Client: Our target is a DUF2203 domain-containing protein from Anaeromyxobacter: MDEGPRYFTVEEANDLVSDLEIEFGRVAQVRADMVACVEALGGAEVAMAILQRGEPGPAGHQDGARRLRALADQLGAAVERINGLGCLVKDLEAGLVDFYSLQDGEPVFLCWQYGEPAVSHWHPVDAGFAARQPIEGVTVRPPAFLN

The starting design is an 85-residue minibinder: SLEEARRIAREALREVVSGRLSRDEAIEILRRELERVPEDDEEARRLYRLVIEFLEGLDPDDGDNIMNIQIMEALIIAAHRRPRR

Computed backbone of the complex, before any changes:
């Protein structure tokens, strides 16, 4: 019967950091491959025609168009895996992830950026990364926790 | 400039992903920004039109819109890189 976002404690969000690092590492590689592919195809307008409008790509470049579609599928699959953990991807390039949580009974976002060793910040649900604040009373530990 | 247009377009897309803007509100913002671009700044004008066309092509009932916007944001960034000096 419960339909709605998963709410996390700080500990529960921290349990996902190693999985998130794996996924964002994959995203970084796919993004690099997409840059090269888009440049070879002639730029963003051509890429959008292929991805959104389903066009076959320029003559002589149909293999590149198929590769671009495969890369976009891989990127989408990574986003789906991250969202399937119950968190929200807020900025794919910067590696920003939010987790619903509660502070004094009020919904907030716990905030993590790729490269940070742990979830150690929060911000109001109607604000973003720039407004984030440290979680008080949380001891930041290396991400090598086993579980 | 193209760098400014990219930054503004990315911000508008992020606001739609966050739920702070609707698709139509983002389109309106980007149209207003396009009107402010000098006529000879072809690259910035093309970028704004590209993002507006993308947003106009979304089906408002498509459950994948947020993911598709995130992919488009990455594509915009991926398609234009300048080495830093």

How does it sit on the target?

Consultant: Every structure and outcome here is a computed prediction, not a measurement. On the binder's first helix, Arg10 and Arg14 form salt bridges with target Glu93 and Asp91. On its third, Leu50 rests against target Ala44, Glu45 and Met48, while binder Arg46, Glu53 and Phe54 engage target Glu45, Arg53 and Gln52, respectively. The fourth helix adds packing but places binder Glu73 near the target's similarly charged Asp91. Each candidate is compared with its parent, the best design so far.

Client: What do binder replacements alanine 74 to glycine and alanine 79 to isoleucine do to affinity?

Consultant: They leave predicted affinity about the same, so neither is kept. Gly74, in the fourth helix, grazes target Arg31, where alanine had no stable contact. Ile79, just past that helix, meets target Ala44 as alanine did. The binder shifts and its Arg81 pairs with target Glu93, without evident benefit.

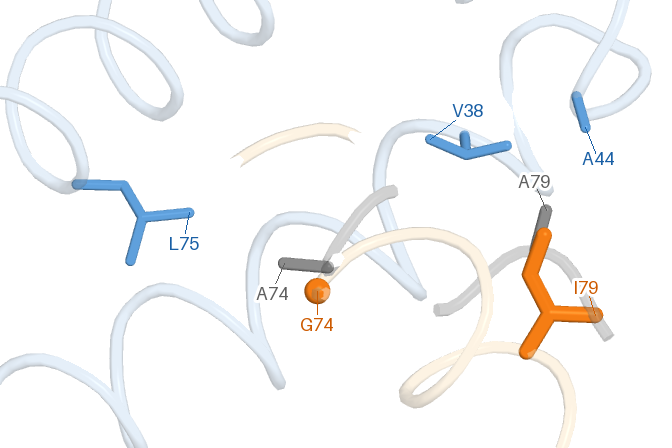
Alanine 79 to isoleucine and alanine 74 to glycine, old side chains in gray and new in orange, with target Val38, Ala44 and Leu75 in blue. Throughout, dashed lines are the polar contacts of just the one model drawn; some don't hold up in repeat predictions, and the text doesn't count them.

Client: Do leucine 50 to aspartate and glutamine 70 to leucine cost us anything?

Consultant: Yes, much predicted binding is lost, and the candidate cannot be placed reliably. Aspartate probably suits the site poorly, putting a negative charge beside target Glu45 and the nonpolar Met48. The parent's Gln70, in the fourth helix, only brushes the target, and its replacement's share is unknown.

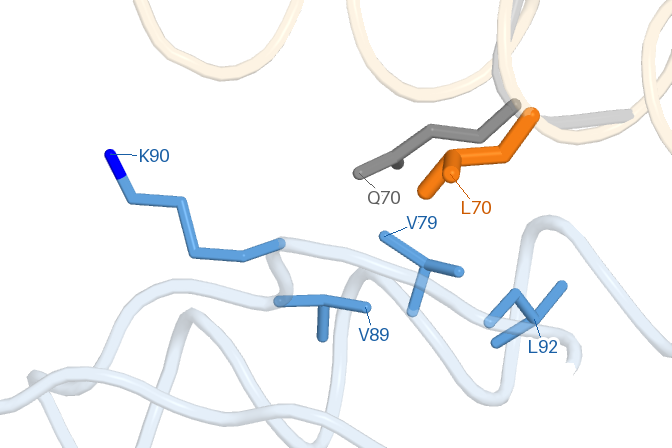
Glutamine 70 to leucine, with target Val79, Val89, Lys90 and Leu92.

Client: How do serine 18 to aspartate and glutamine 70 to arginine alter the interaction?

Consultant: The modelled interaction is essentially unaltered, so the parent stays. In the first helix, Asp18 loses serine's faint contact with target Lys90. Arg70 settles against target Val79, and binder Arg10 against target Glu93. These small changes may offset one another.

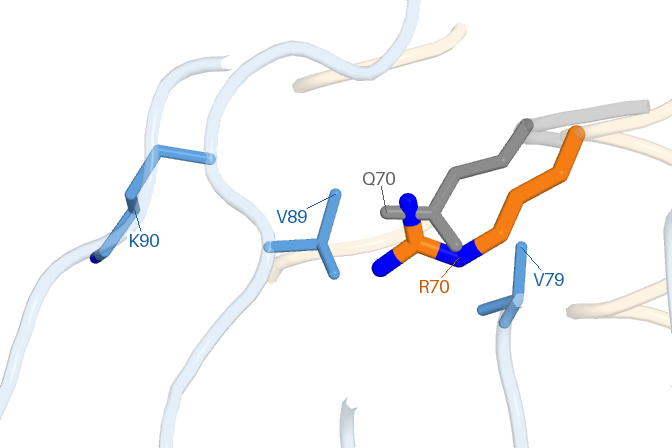
Glutamine 70 to arginine, with target Val79, Val89 and Lys90.

Client: What's the likely effect of arginine 20 to alanine with leucine 50 to glutamine?

Consultant: Likely a loss in predicted binding, with no dependable bound structure. The parent's Arg20 lies in a loop without lasting target contact, so suspicion falls on position 50. Polar glutamine may cover target Ala44 and Met48 less well than leucine.

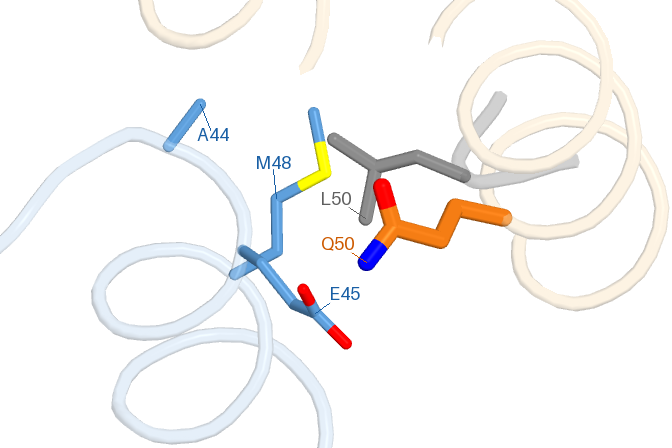
Leucine 50 to glutamine, with target Ala44, Glu45 and Met48.

Client: Does binding get worse or better with arginine 46 to tryptophan and isoleucine 77 to valine?

Consultant: Most likely neither, by the prediction, and the parent stands. Trp46 trades the salt bridge to target Glu45 for a hydrogen bond and lies against that residue and Ala44, which may compensate. In the fourth helix, Val77 preserves isoleucine's contact with target Glu93.

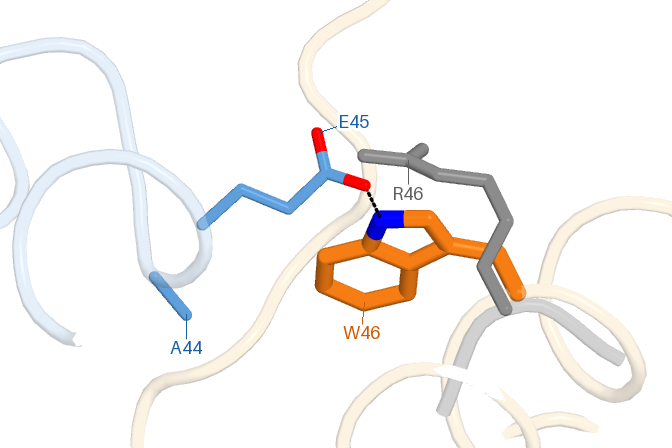
Arginine 46 to tryptophan, with target Ala44 and Glu45.

Client: Do leucine 50 to isoleucine and glutamate 53 to glycine give the target a stronger partner?

Consultant: No, a weaker one is predicted, and its placement is uncertain. Glycine cannot reproduce glutamate's salt bridge with target Arg53 or its packing against Met48, and may loosen the helix. Isoleucine remains nonpolar but branches differently. Either could be responsible.

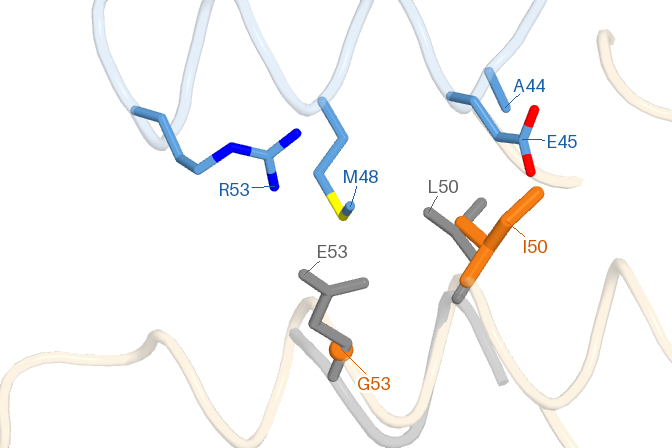
Leucine 50 to isoleucine and glutamate 53 to glycine, with target Ala44, Glu45, Met48 and Arg53.

Client: What do glutamate 53 to phenylalanine and methionine 72 to isoleucine do to affinity?

Consultant: They sharply reduce predicted affinity, leaving no trustworthy arrangement. Phenylalanine offers bulk but no charge to pair with target Arg53. The parent's Met72, in the fourth helix, lightly contacts target Met48, so both replacements may disturb the same patch.

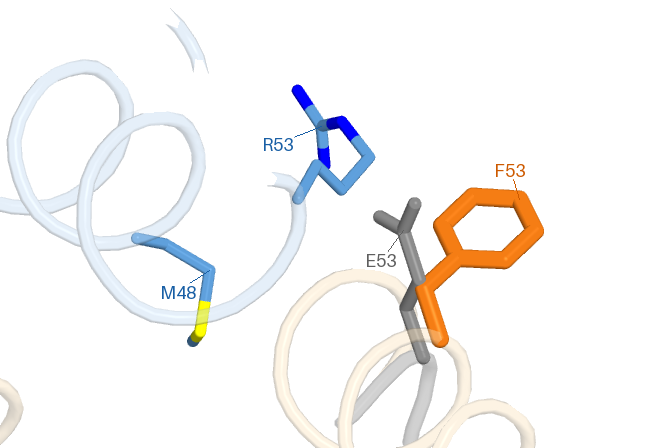
Glutamate 53 to phenylalanine, with target Met48 and Arg53.

Client: Is there a cost to leucine 50 to serine with glutamine 70 to leucine?

Consultant: Yes, predicted binding falls. Small, polar serine probably leaves bare the target surface that Leu50 covers. With the complex unresolved, there is no telling whether Leu70 improves on glutamine's light contacts.

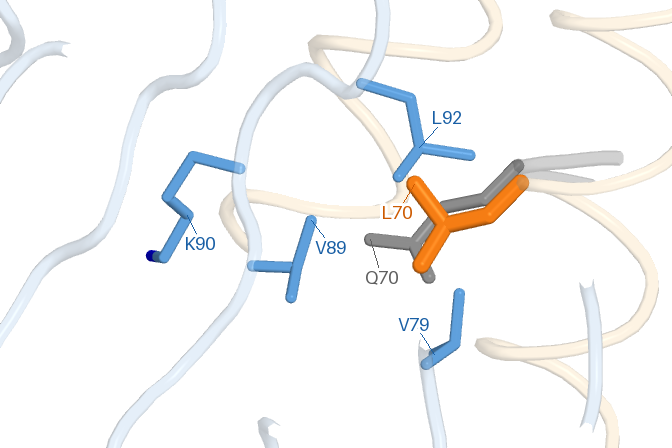
Glutamine 70 to leucine, with target Val79, Val89, Lys90 and Leu92.

Client: How do glutamate 53 to lysine and glutamine 70 to valine alter the interaction?

Consultant: The computed interaction is diminished. Lys53 still lies against target Met48, but the salt bridge with target Arg53 becomes a meeting of positive charges. That repulsion plausibly outweighs Val70's new packing against target Leu75 and Val79.

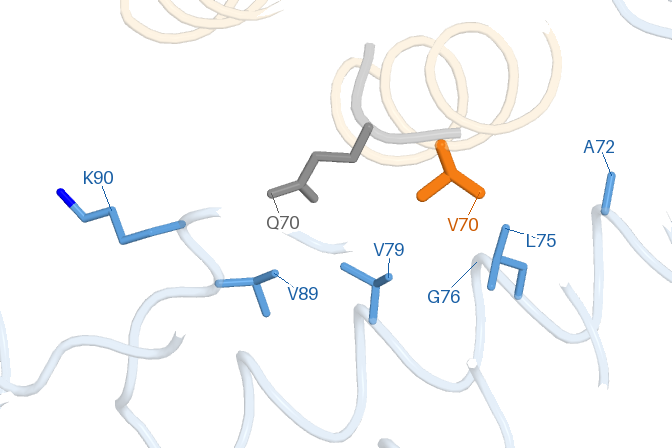
Glutamine 70 to valine, with target Ala72, Leu75, Gly76, Val79, Val89 and Lys90.

Client: What should we expect from leucine 50 to valine and phenylalanine 54 to threonine?

Consultant: A large loss in predicted binding, with no clear docking position. Both side chains shrink, probably withdrawing packing from target Met48 and Gln52. Both also branch near the backbone, which helices tend to disfavor.

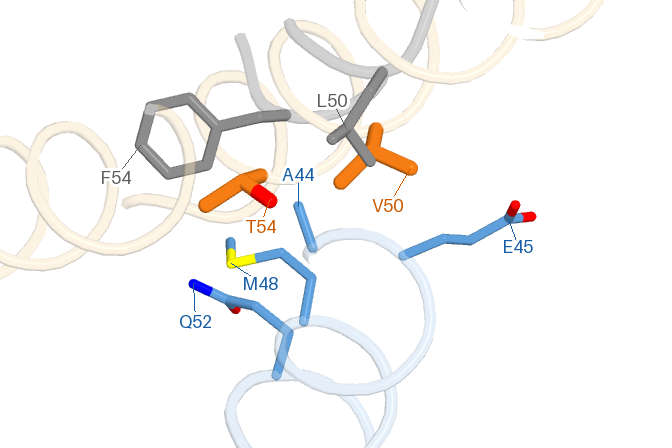
Leucine 50 to valine and phenylalanine 54 to threonine, with target Ala44, Glu45, Met48 and Gln52.

Client: Is binding worse or better with arginine 46 to histidine and phenylalanine 54 to arginine?

Consultant: Far worse, the prediction suggests, and no reliable complex emerges. Histidine is unlikely to keep the salt bridge to target Glu45. Arg54 replaces the ring lying against target Gln52 and could bring positive charge near target Arg53.

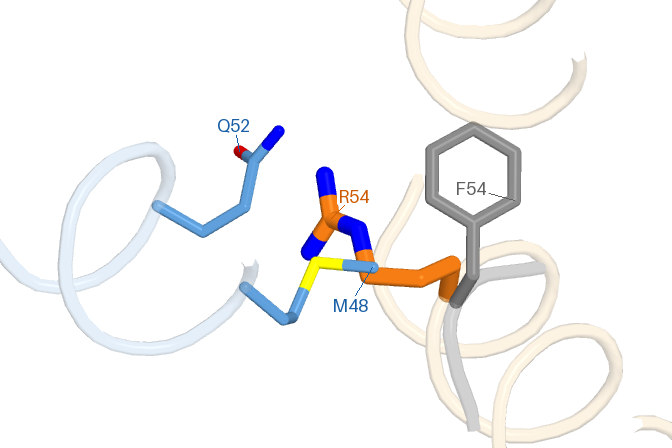
Phenylalanine 54 to arginine, with target Met48 and Gln52.

Client: Do arginine 14 to asparagine and arginine 46 to lysine make a stronger partner?

Consultant: No, a roughly equivalent one is predicted, so the starting design remains the parent. Asn14 holds target Asp91 by a hydrogen bond instead of a salt bridge, and Lys46 only skims target Glu45. Neither original salt bridge appears essential.

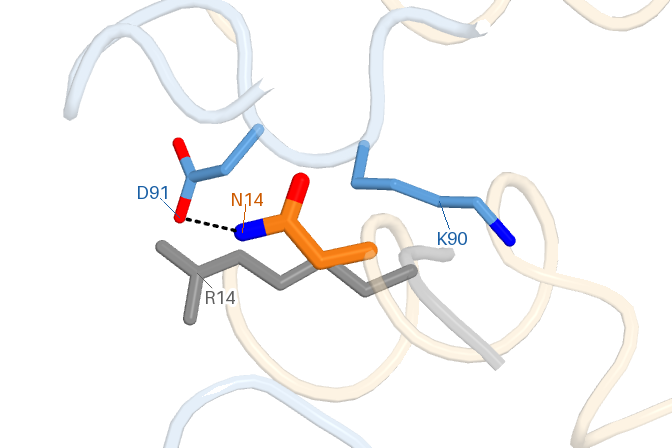
Arginine 14 to asparagine, with target Lys90 and Asp91.

Client: What do aspartate 24 to glutamate and alanine 74 to glycine do to affinity?

Consultant: They raise predicted affinity, and this candidate becomes the parent. Position 24, in the second helix, has no stable target contact before or after, while Gly74 gains light contact with target Arg31 and Glu93. Elsewhere, binder Arg20 hydrogen-bonds to the backbone of target Ala127, and binder Phe54 reaches target Met48. The binder may be settling differently, but Gly74 brought no gain alongside Ile79, so neither replacement can claim the credit.

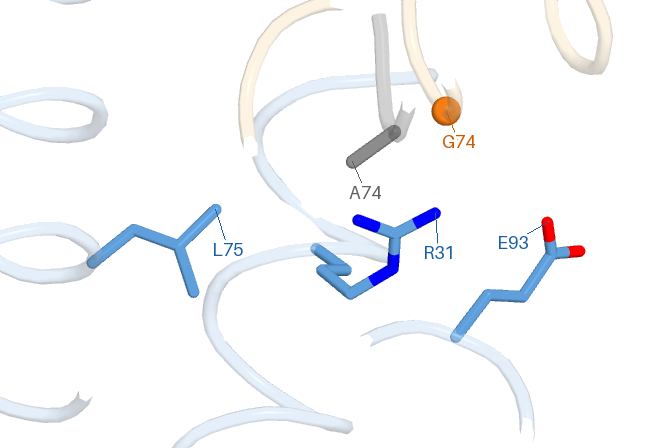
Alanine 74 to glycine, with target Arg31, Leu75 and Glu93.

Client: Do leucine 47 to isoleucine and glutamine 70 to leucine cost us anything?

Consultant: Yes, predicted binding drops steeply, and neither is kept. In this parent, Gln70 hydrogen-bonds to the backbone of target Val89 and rests against Leu92. Leu70 loses that bond and merely grazes Leu92, while binder Phe54 leaves target Met48. Position 47 has no stable target contact either way, though isoleucine might disturb the binder's third helix.

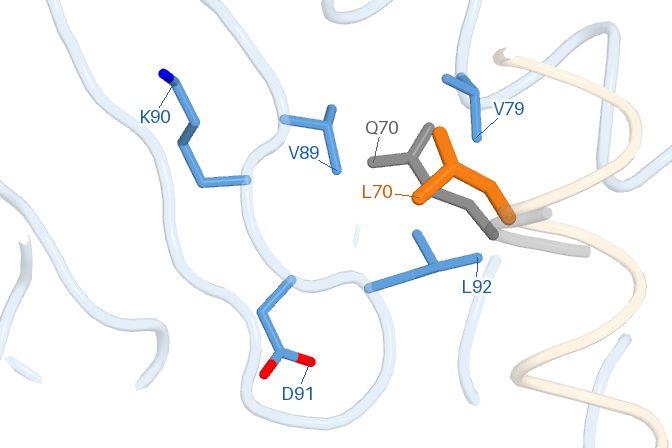
Glutamine 70 to leucine, with target Val79, Val89, Lys90, Asp91 and Leu92.

Client: How do leucine 50 to serine and isoleucine 76 to tyrosine alter the interaction?

Consultant: The modelled interaction is greatly diminished, with no credible placement. Serine again probably forfeits leucine's packing. In the fourth helix, Ile76 only just reaches target Ala44, and a bulkier tyrosine might crowd that spot.

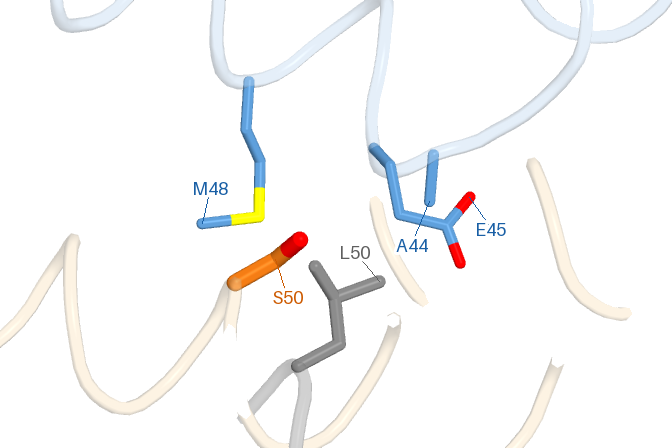
Leucine 50 to serine, with target Ala44, Glu45 and Met48.

Client: What's the likely effect of arginine 10 to leucine and phenylalanine 54 to valine?

Consultant: Likely a large loss in predicted binding, with the bound geometry uncertain. Leucine cannot form arginine's salt bridge to target Glu93, and valine is probably too short to span target Met48 and Gln52.

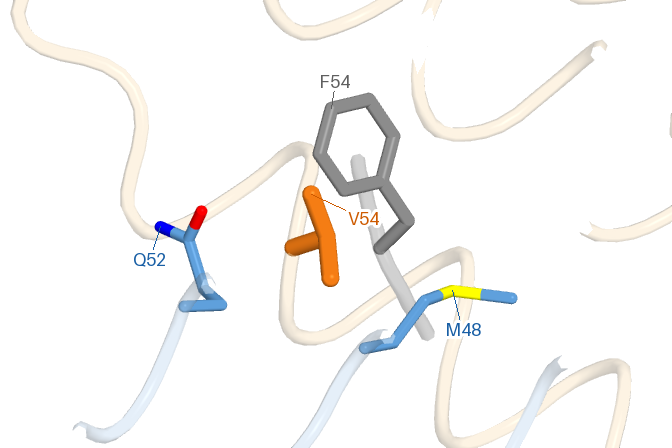
Phenylalanine 54 to valine, with target Met48 and Gln52.

Client: Does binding get worse or better with glutamine 70 to leucine and glutamate 73 to methionine?

Consultant: Better, according to the prediction, and both are kept. Leu70 gives up glutamine's hydrogen bond but nestles against target Val89, Lys90 and Leu92. Met73 removes a negative charge beside target Asp91 and Glu93, and only brushes Asp91. Binder Arg20 also gains packing against target Asp126 and Ala127. Since every other Leu70 candidate fares worse than its parent, relief of repulsion is a plausible explanation, though Met73 is never tested alone.

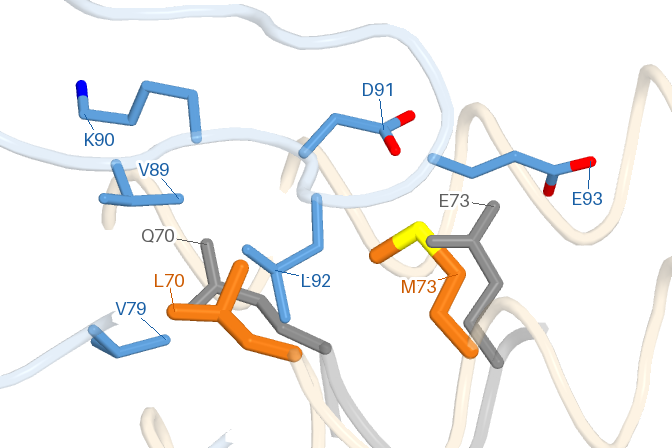
Glutamine 70 to leucine and glutamate 73 to methionine, with target Val79, Val89, Lys90, Asp91, Leu92 and Glu93.

Client: Which design comes out best overall?

Consultant: That last candidate, carrying Glu24, Leu70, Met73 and Gly74. Its interface is confidently modelled, and its predicted binding is far better than the starting design's. Its sequence is: SLEEARRIAREALREVVSGRLSREEAIEILRRELERVPEDDEEARRLYRLVIEFLEGLDPDDGDNIMNILIMMGLIIAAHRRPRR

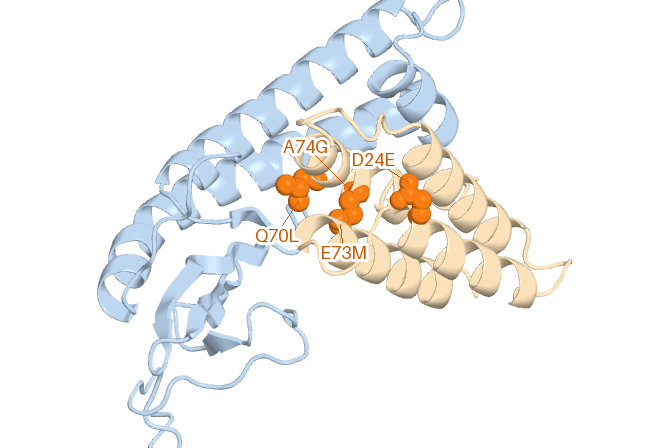
The whole final complex, with the target pale blue, the binder pale orange and side chains that differ from the start as orange spheres.

Client: So what does this target want from a binder?

Consultant: The predictions favor a third helix that covers target Met48 and its neighbors, with leucine at 50, an acidic side chain at 53 facing target Arg53, and phenylalanine at 54. Every candidate altering these fares worse, though replacements always come in pairs. That argues against polar or differently branched residues at 50, losing the negative charge at 53, or giving up the ring at 54. Binder positions 14, 46 and 77 look more tolerant.

Around target Asp91 and Glu93, the favored design offers Arg10 and Arg14, with a neutral residue at 73 in place of an acid. Its Leu70 is favored only in company with Met73 and Gly74. Binder Met67, Ile71, Met72 and Leu75 supply nonpolar packing against the target's helices, and binder Arg20 reaches the target loop at Asp126 and Ala127.